Designing a nanobody against a bacterial DUF433 domain-containing protein

The starting design is a 124-residue nanobody (VHH) that meets its target, a bacterial DUF433 domain-containing protein, through CDR1 and CDR3. All structures and binding effects described here are predicted by computation, and none is measured in a laboratory.

Target sequence: MAILDWSQCPAVESVPGRLGGAWVFRNTRMPVSAVFENLEAGASIEEIIEQFDITREQINAVLEFAARSLDPAHATKSSVDAHSV

Starting design: QVQLVESGGGLVQAGGSLKVSCAASGRASKIKVMAWFRQAPGKEREFVSGINRGGSTNYADSVKGRFTISRDNTKNTVSLQMDSLKPEDTAVYYCAATFGLYLLGDGFPGGFYWGQGTQVTVSS

Backbone model:
């Protein structure tokens, strides 16, 4: 499996010198990894939104990006989506 | 969710010792890193010490050699033994916890659960 290229996800950013260059949600200090870690620990999306200063739309954008990045057949069914990137 | 409750703060003379403790509840068994931060009046909250489930520790340079962090994974507690206390150690001490994020780079990371803090005052 290829390493995810988070620079292709418009909802996130990596700022040199901030949190060691970790990928965070844009305009926040919230690491993208923290969403996955909380979900693995059993927290719901509602609990994450309530606890941390991020939105459902931000979480969904990251989940959708990760899902699309794992689908090697995406080009045959989603060539329009690939062009819209 | 994780709830964190600190205890053990108080007033102590310079050169003295104090131990602060933090109990975690909720999804506490899933916590990978527990840490102490502190905030003095008019200053930003700063990292003091952290410990993972395996017992690996980190300390801020200003407290290294004087403070000792410890963790009891069966009770989901973290403690900070503070020796050779100085007036500049006066602060509210906050317990923090996360499910796997380590402290990176400069600044105050998001994605931590926080306690309400316990006051430590070191008199000269």
């Amino acid at each position: 499996m290829a390493i995810l290229d988070w620079s292709q996800c418009p909802a996130v950013e990596s700022v040199p010198g901030r949190l060691g260059g970790a990928w965070v949600f844009r305009n926040t200090r919230m690491p993208v990894s923290a969403v996955f870690e909380n979900l693995e620990a059993g927290a719901s999306i509602e609990e994450i939104i309530e606890q941390f200063d991020i939105t459902r739309e931000q979480i969904n954008a990251v989940l959708e990006f990760a899902a699309r990045s794992l689908d090697p057949a995406h080009a045959t069914k989603s060539s329009v989506d690939a062009h819209s990137v | 969710q994780v709830q964190l409750v600190e205890s053990g703060g108080g007033l102590v003379q310079a050169g003295g010792s104090l131990k602060v403790s933090c109990a975690a509840s909720g999804r506490a068994s899933k916590i990978k890193v527990m840490a102490w931060f502190r905030q003095a009046p008019g200053k930003e909250r700063e990292f003091v010490s952290g410990i993972n489930r395996g017992g690996s520790t980190n300390y801020a340079d200003s407290v290294k050699g004087r403070f000792t962090i410890s963790r009891d994974n069966t009770k989901n507690t973290v403690s900070l033994q503070m020796d050779s206390l100085k007036p500049e150690d006066t602060a509210v001490y906050y317990c923090a916890a996360t499910f796997g994020l380590y402290l990176l780079g400069d600044g105050f990371p998001g994605g931590f659960y926080w306690g309400q803090g316990t006051q430590v005052t070191v008199s000269s």

Residues are numbered sequentially along each chain, not by an antibody scheme. In CDR1, R27 forms a salt bridge with target E47, hydrogen-bonds to the backbone of G42 and lies against G42 and A43, while binder K30 rests on target A41. In CDR3, F99 covers the target's helical E37, N38 and A41, and Y113 hydrogen-bonds to target N38 while leaning on Q51 and F52. Binder L104 meets target L19, and D106, F108 and G110 make backbone hydrogen bonds with target R29.

Each design edits the working design, meaning the best so far, and is compared with it.

1. Problem: A colleague thinks Y102->H makes the nanobody bind more poorly. Do the predictions agree? Solution: No, predicted binding is comparable. Neither tyrosine nor the smaller histidine keeps a steady contact with the target from this CDR3 position. Nearby, binder L104 loses its contact with target L19, at no evident cost. The starting design remains the working design.

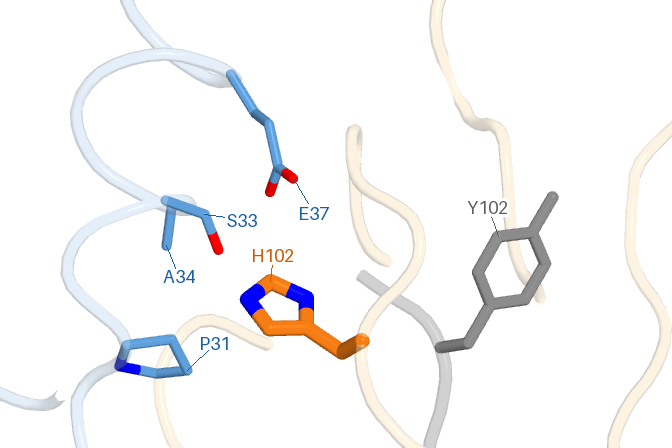
Y102->H near target P31, S33, A34 and E37, with the old side chain in gray, the new one in orange and target residues in blue. Dashes in these pictures mark polar contacts in a single prediction; the description keeps to bonds found in a majority of the models.

2. Problem: What would you expect from G107->T in CDR3? Solution: Expect roughly unchanged binding. The glycine only grazes target R29, and threonine finds no lasting partner. Binder L104 leaves target L19, and binder F108 loses its backbone hydrogen bond to R29, which suggests that neither contact is essential. The edit is not kept.

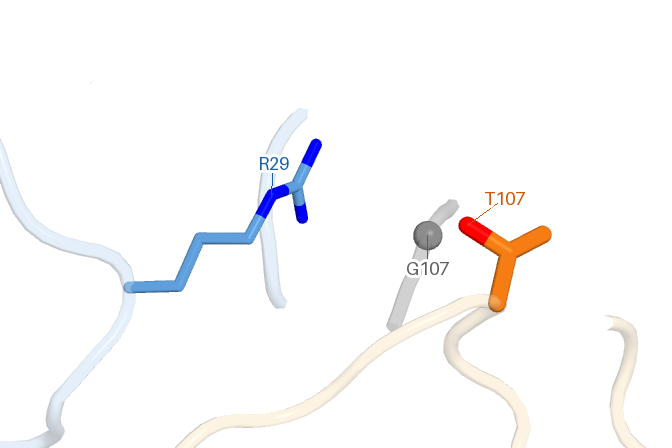
G107->T shown with target R29.

3. Problem: Is the G111->R design a stronger binder than the working design? Solution: No, it is predicted to be weaker. This CDR3 glycine lightly brushes target M30, A34 and F52, and with arginine the nanobody cannot be placed reliably. A long, charged side chain probably fits badly beside this hydrophobic patch, or the loop may need glycine's flexibility. G111 stays.

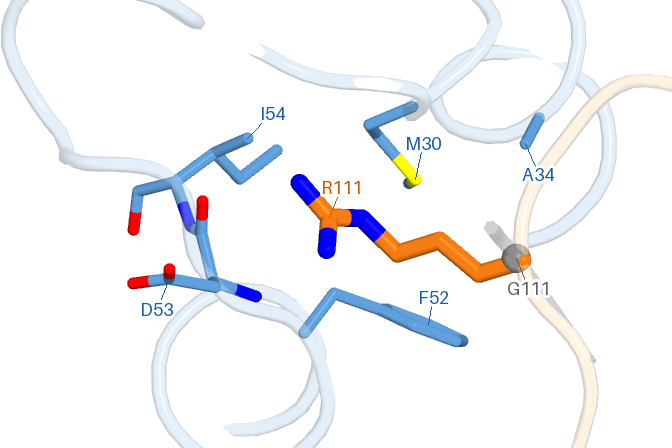
G111->R laid onto the earlier design's pose, with target M30, A34, F52, D53 and I54.

4. Problem: Is a colleague right to suspect that R27->V in CDR1 weakens binding? Solution: Yes, according to the prediction. Arginine pairs with target E47, donates a hydrogen bond to the G42 backbone and lies along G42 and A43. Valine is short and uncharged, with no side-chain donor, which likely explains why the model finds no dependable placement. R27 stays.

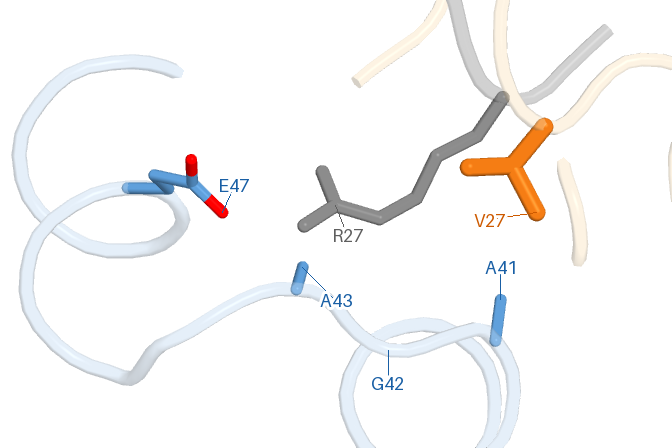
R27->V shown with target A41, G42, A43 and E47.

5. Problem: How should F99->G affect binding? Solution: Expect weaker binding. The phenylalanine ring in CDR3 spreads over target E37, N38 and A41, about a turn of helix. Glycine removes that whole surface and may loosen the loop too, and the modelled binding position becomes uncertain. F99 stays.

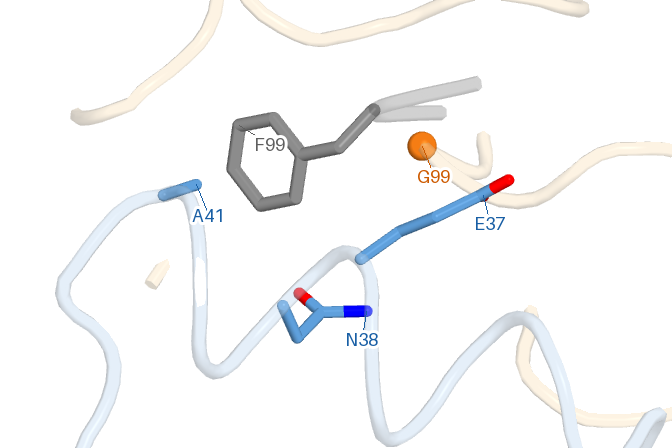
F99->G shown with target E37, N38 and A41.

6. Problem: Does F108->Y in CDR3 give a stronger binder? Solution: No, the two are predicted to be equivalent. F108 makes a backbone hydrogen bond to target R29, whereas tyrosine only skims L19 and R29. The added hydroxyl gains no steady partner, and the lost bond again seems to matter little. The edit is set aside.

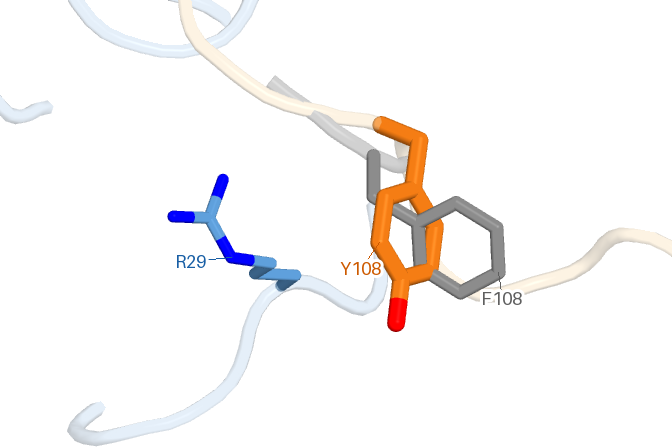
F108->Y shown with target R29.

7. Problem: A colleague expects L101->T to bind more poorly than the working design. Is that so? Solution: No, computed binding is comparable. Leucine and threonine alike make only glancing contact with target E37. This CDR3 position seems too peripheral for a smaller, more polar side chain to matter. The working design is unchanged.

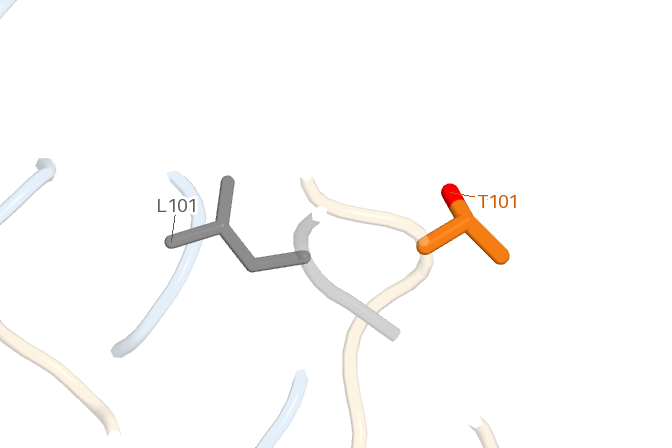
L101->T with the old binder laid onto the new pose and no target residue close enough to be drawn.

8. Problem: What would you expect if T98->I were applied? Solution: Expect weaker binding. T98, next to F99 in CDR3, makes only faint contact with target E37, yet the isoleucine design has no trustworthy placement. So slight a contact does not explain the result. Threonine's hydroxyl or smaller size may help shape the loop. T98 stays.

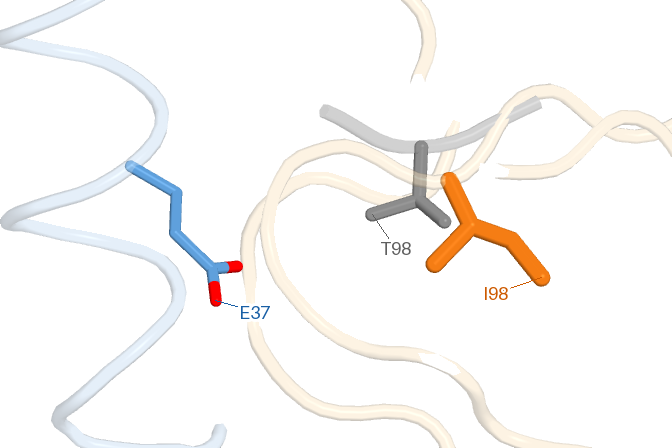
T98->I laid onto the earlier design's pose, with target E37.

9. Problem: Is the P109->D design a stronger binder than the working design? Solution: Yes, it is predicted to be stronger. Proline merely brushes target L19 and R29, while aspartate forms a salt bridge with R29. Elsewhere in CDR3, F108 settles against target P31, and both F108 and G110 give up their backbone hydrogen bonds with R29. The charge pair and new ring contact appear to outweigh those losses. This becomes the working design.

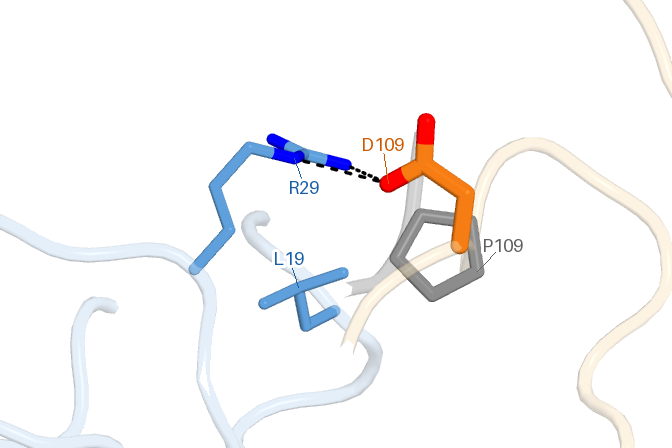
P109->D shown with target L19 and R29.

10. Problem: Would G110->D weaken binding, as a colleague believes? Solution: No, modelled binding is comparable. The glycine grazes target R29 and P31, whereas aspartate hydrogen-bonds with the R29 backbone and lies against R29 and M30. Binder F108 regains its backbone bond to R29, L104 reaches target P31, and D109 rests on target L19. However, D109 loses its salt bridge and F108 leaves P31, so gains and losses seem to cancel. The edit is not kept.

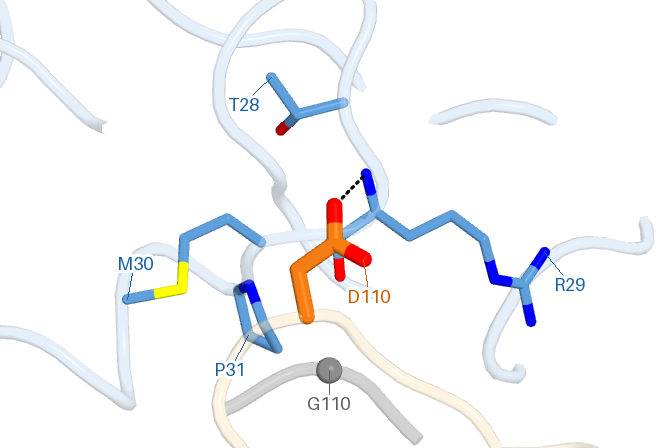
G110->D shown with target T28, R29, M30 and P31.

11. Problem: What would you expect from F108->Y now that the binder carries D109? Solution: Expect roughly unchanged binding. The phenylalanine now sits against target L19 and P31, and tyrosine does the same. These nonpolar partners presumably respond to the ring that both residues share. F108 stays.

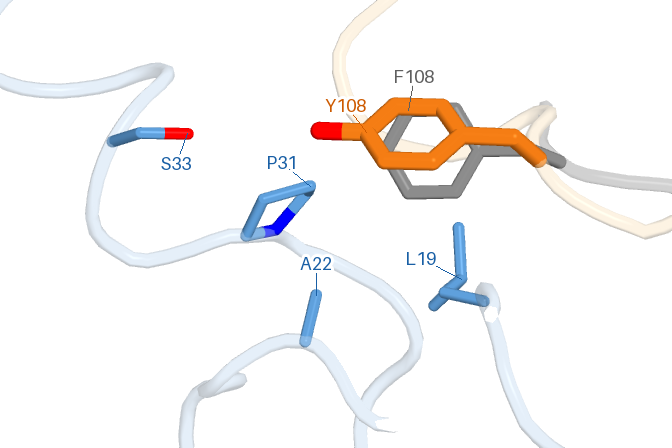
F108->Y shown with target L19, A22, P31 and S33.

12. Problem: Does G111->D make a stronger binder? Solution: No, it is predicted to be far weaker. The glycine lies in light contact with target M30, P31, A34 and F52, and with aspartate no reliable complex emerges. Since both charges fare badly here, the likely cause is lack of room, the cost of burying a charge, or a backbone shape that needs glycine. The working design keeps G111.

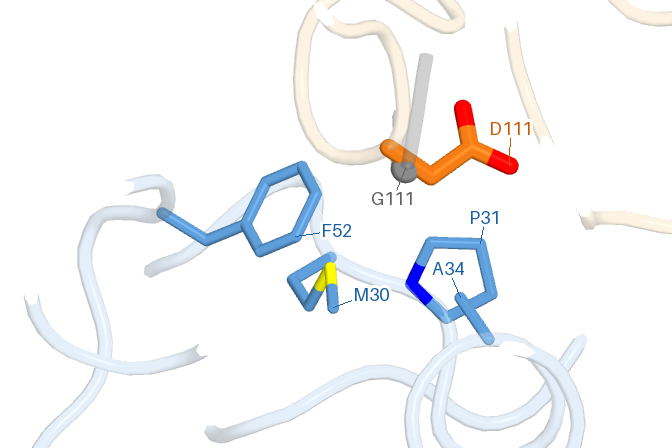
G111->D shown with target M30, P31, A34 and F52.

13. Problem: A colleague thinks Y102->H, applied to the design carrying D109, will bind more poorly. Is that true? Solution: No, it is predicted to bind more strongly. Neither residue holds a steady contact with the target, so the contacts do not explain the gain. The same edit is neutral in the starting design, suggesting an indirect effect that depends on the rest of CDR3. H102 joins D109 in the working design.

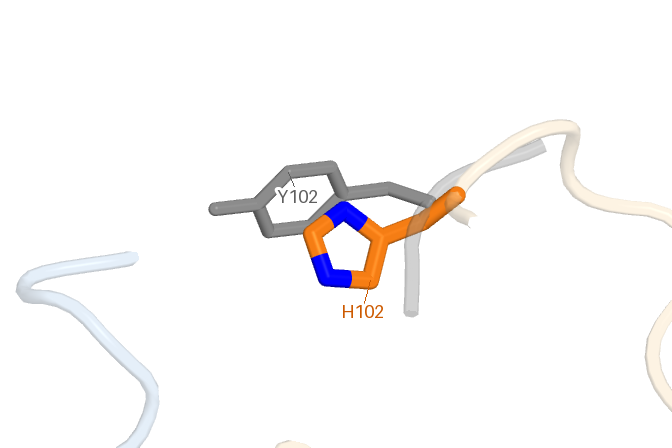
Y102->H, with no target residue close enough to be drawn.

14. Problem: How should F108->Y fare with both H102 and D109 present? Solution: Expect about the same binding. Either ring rests against target L19 and P31, and the hydroxyl again adds no evident benefit or penalty. The working design is unchanged.

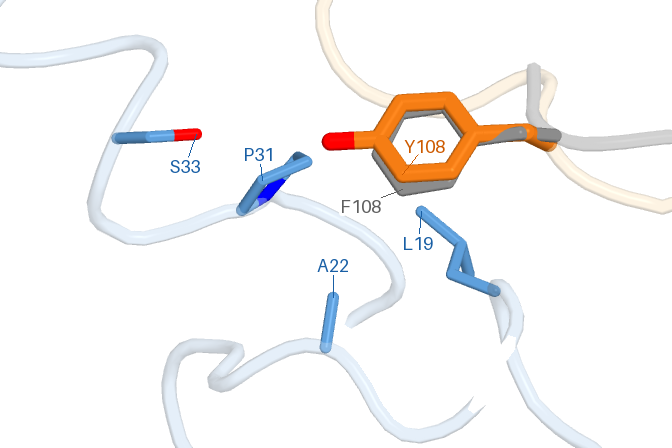
F108->Y in the binder carrying H102 and D109, with target L19, A22, P31 and S33.

15. Problem: Is the F99->L design stronger than the working design? Solution: No, predicted binding is weaker. Leucine keeps the contact with target N38 but loses E37 and A41. A salt bridge that the working design makes between binder K32 and target E40 also disappears. Binder L103 gains contact with target L19, D106 hydrogen-bonds to the L19 backbone, and F108 meets target R18, but these apparently do not compensate. Together with the glycine result, this suggests that the helix needs a broad ring. F99 stays.

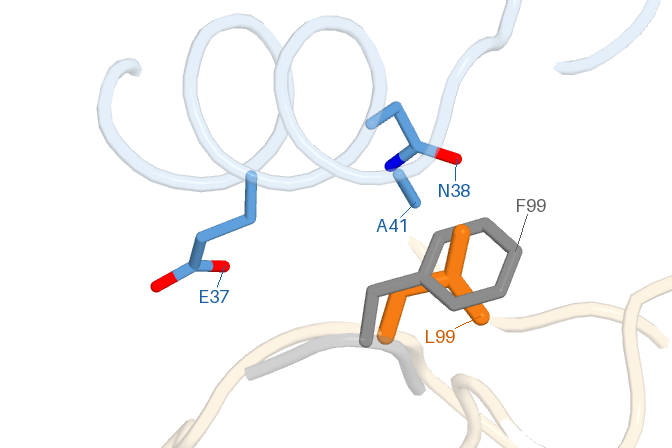
F99->L shown with target E37, N38 and A41.

16. Problem: Is a colleague right that F112->L in CDR3 weakens binding? Solution: No, the prediction is for stronger binding. Phenylalanine skims target Q51 and F52, and leucine skims only F52. No new contact accounts for the gain, though a smaller side chain may let neighboring G111 and Y113 sit more comfortably. This becomes the working design.

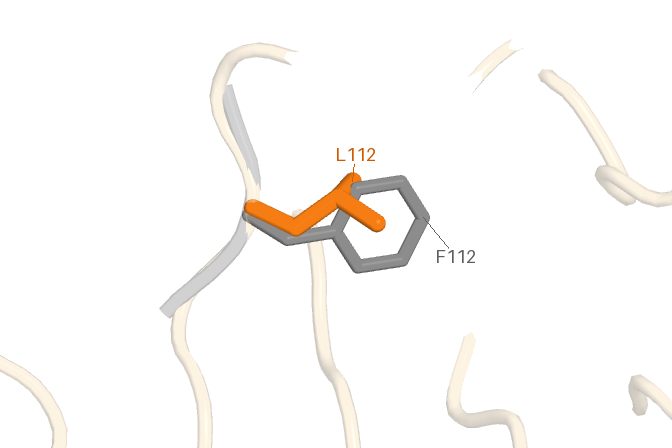
F112->L, with no target residue close enough to be drawn.

The best design overall carries P109->D, Y102->H and F112->L. It is predicted to bind far better than the starting design, and its interface is modelled with confidence.

Final design: QVQLVESGGGLVQAGGSLKVSCAASGRASKIKVMAWFRQAPGKEREFVSGINRGGSTNYADSVKGRFTISRDNTKNTVSLQMDSLKPEDTAVYYCAATFGLHLLGDGFDGGLYWGQGTQVTVSS

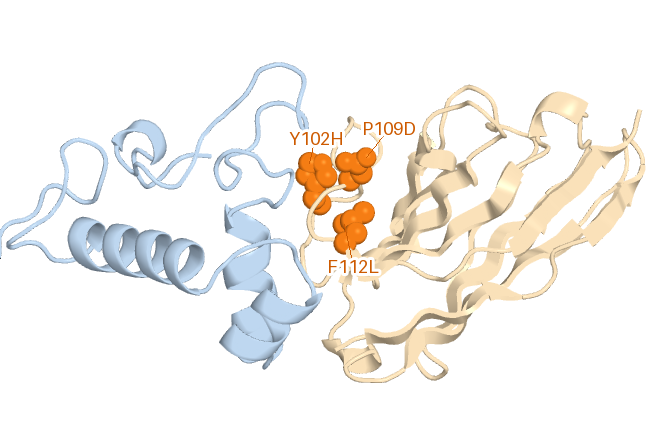
The whole final complex, with the target in pale blue, the binder in pale orange and the side chains that differ from the start as orange spheres.

Against this target, the predictions favor complementary charges at separate sites: binder R27 with target E47, K32 with E40, and D109 with R29. Position 27 appears to need arginine's reach and its hydrogen bond to the target's G42 backbone. Binder K30 on target A41 and framework Q1 on target E47 add contact, though neither is tested by an edit.

They also favor aromatic rings at the main contact surfaces. Binder F99 covers target E37, N38 and A41, while either phenylalanine or tyrosine at 108 suits target L19 and P31. Binder Y113, also unedited, bonds to target N38 and rests against Q51 and F52. Histidine at 102, once D109 is present, and leucine at 112 are preferred for reasons the contacts leave open.

The predictions argue against replacing G111 with a charged residue, shrinking F99, or swapping R27 for valine or T98 for isoleucine. Light contact does not make a position safe to edit, and extra backbone hydrogen bonds to target R29 bring no predicted gain when they come at the expense of its salt bridge.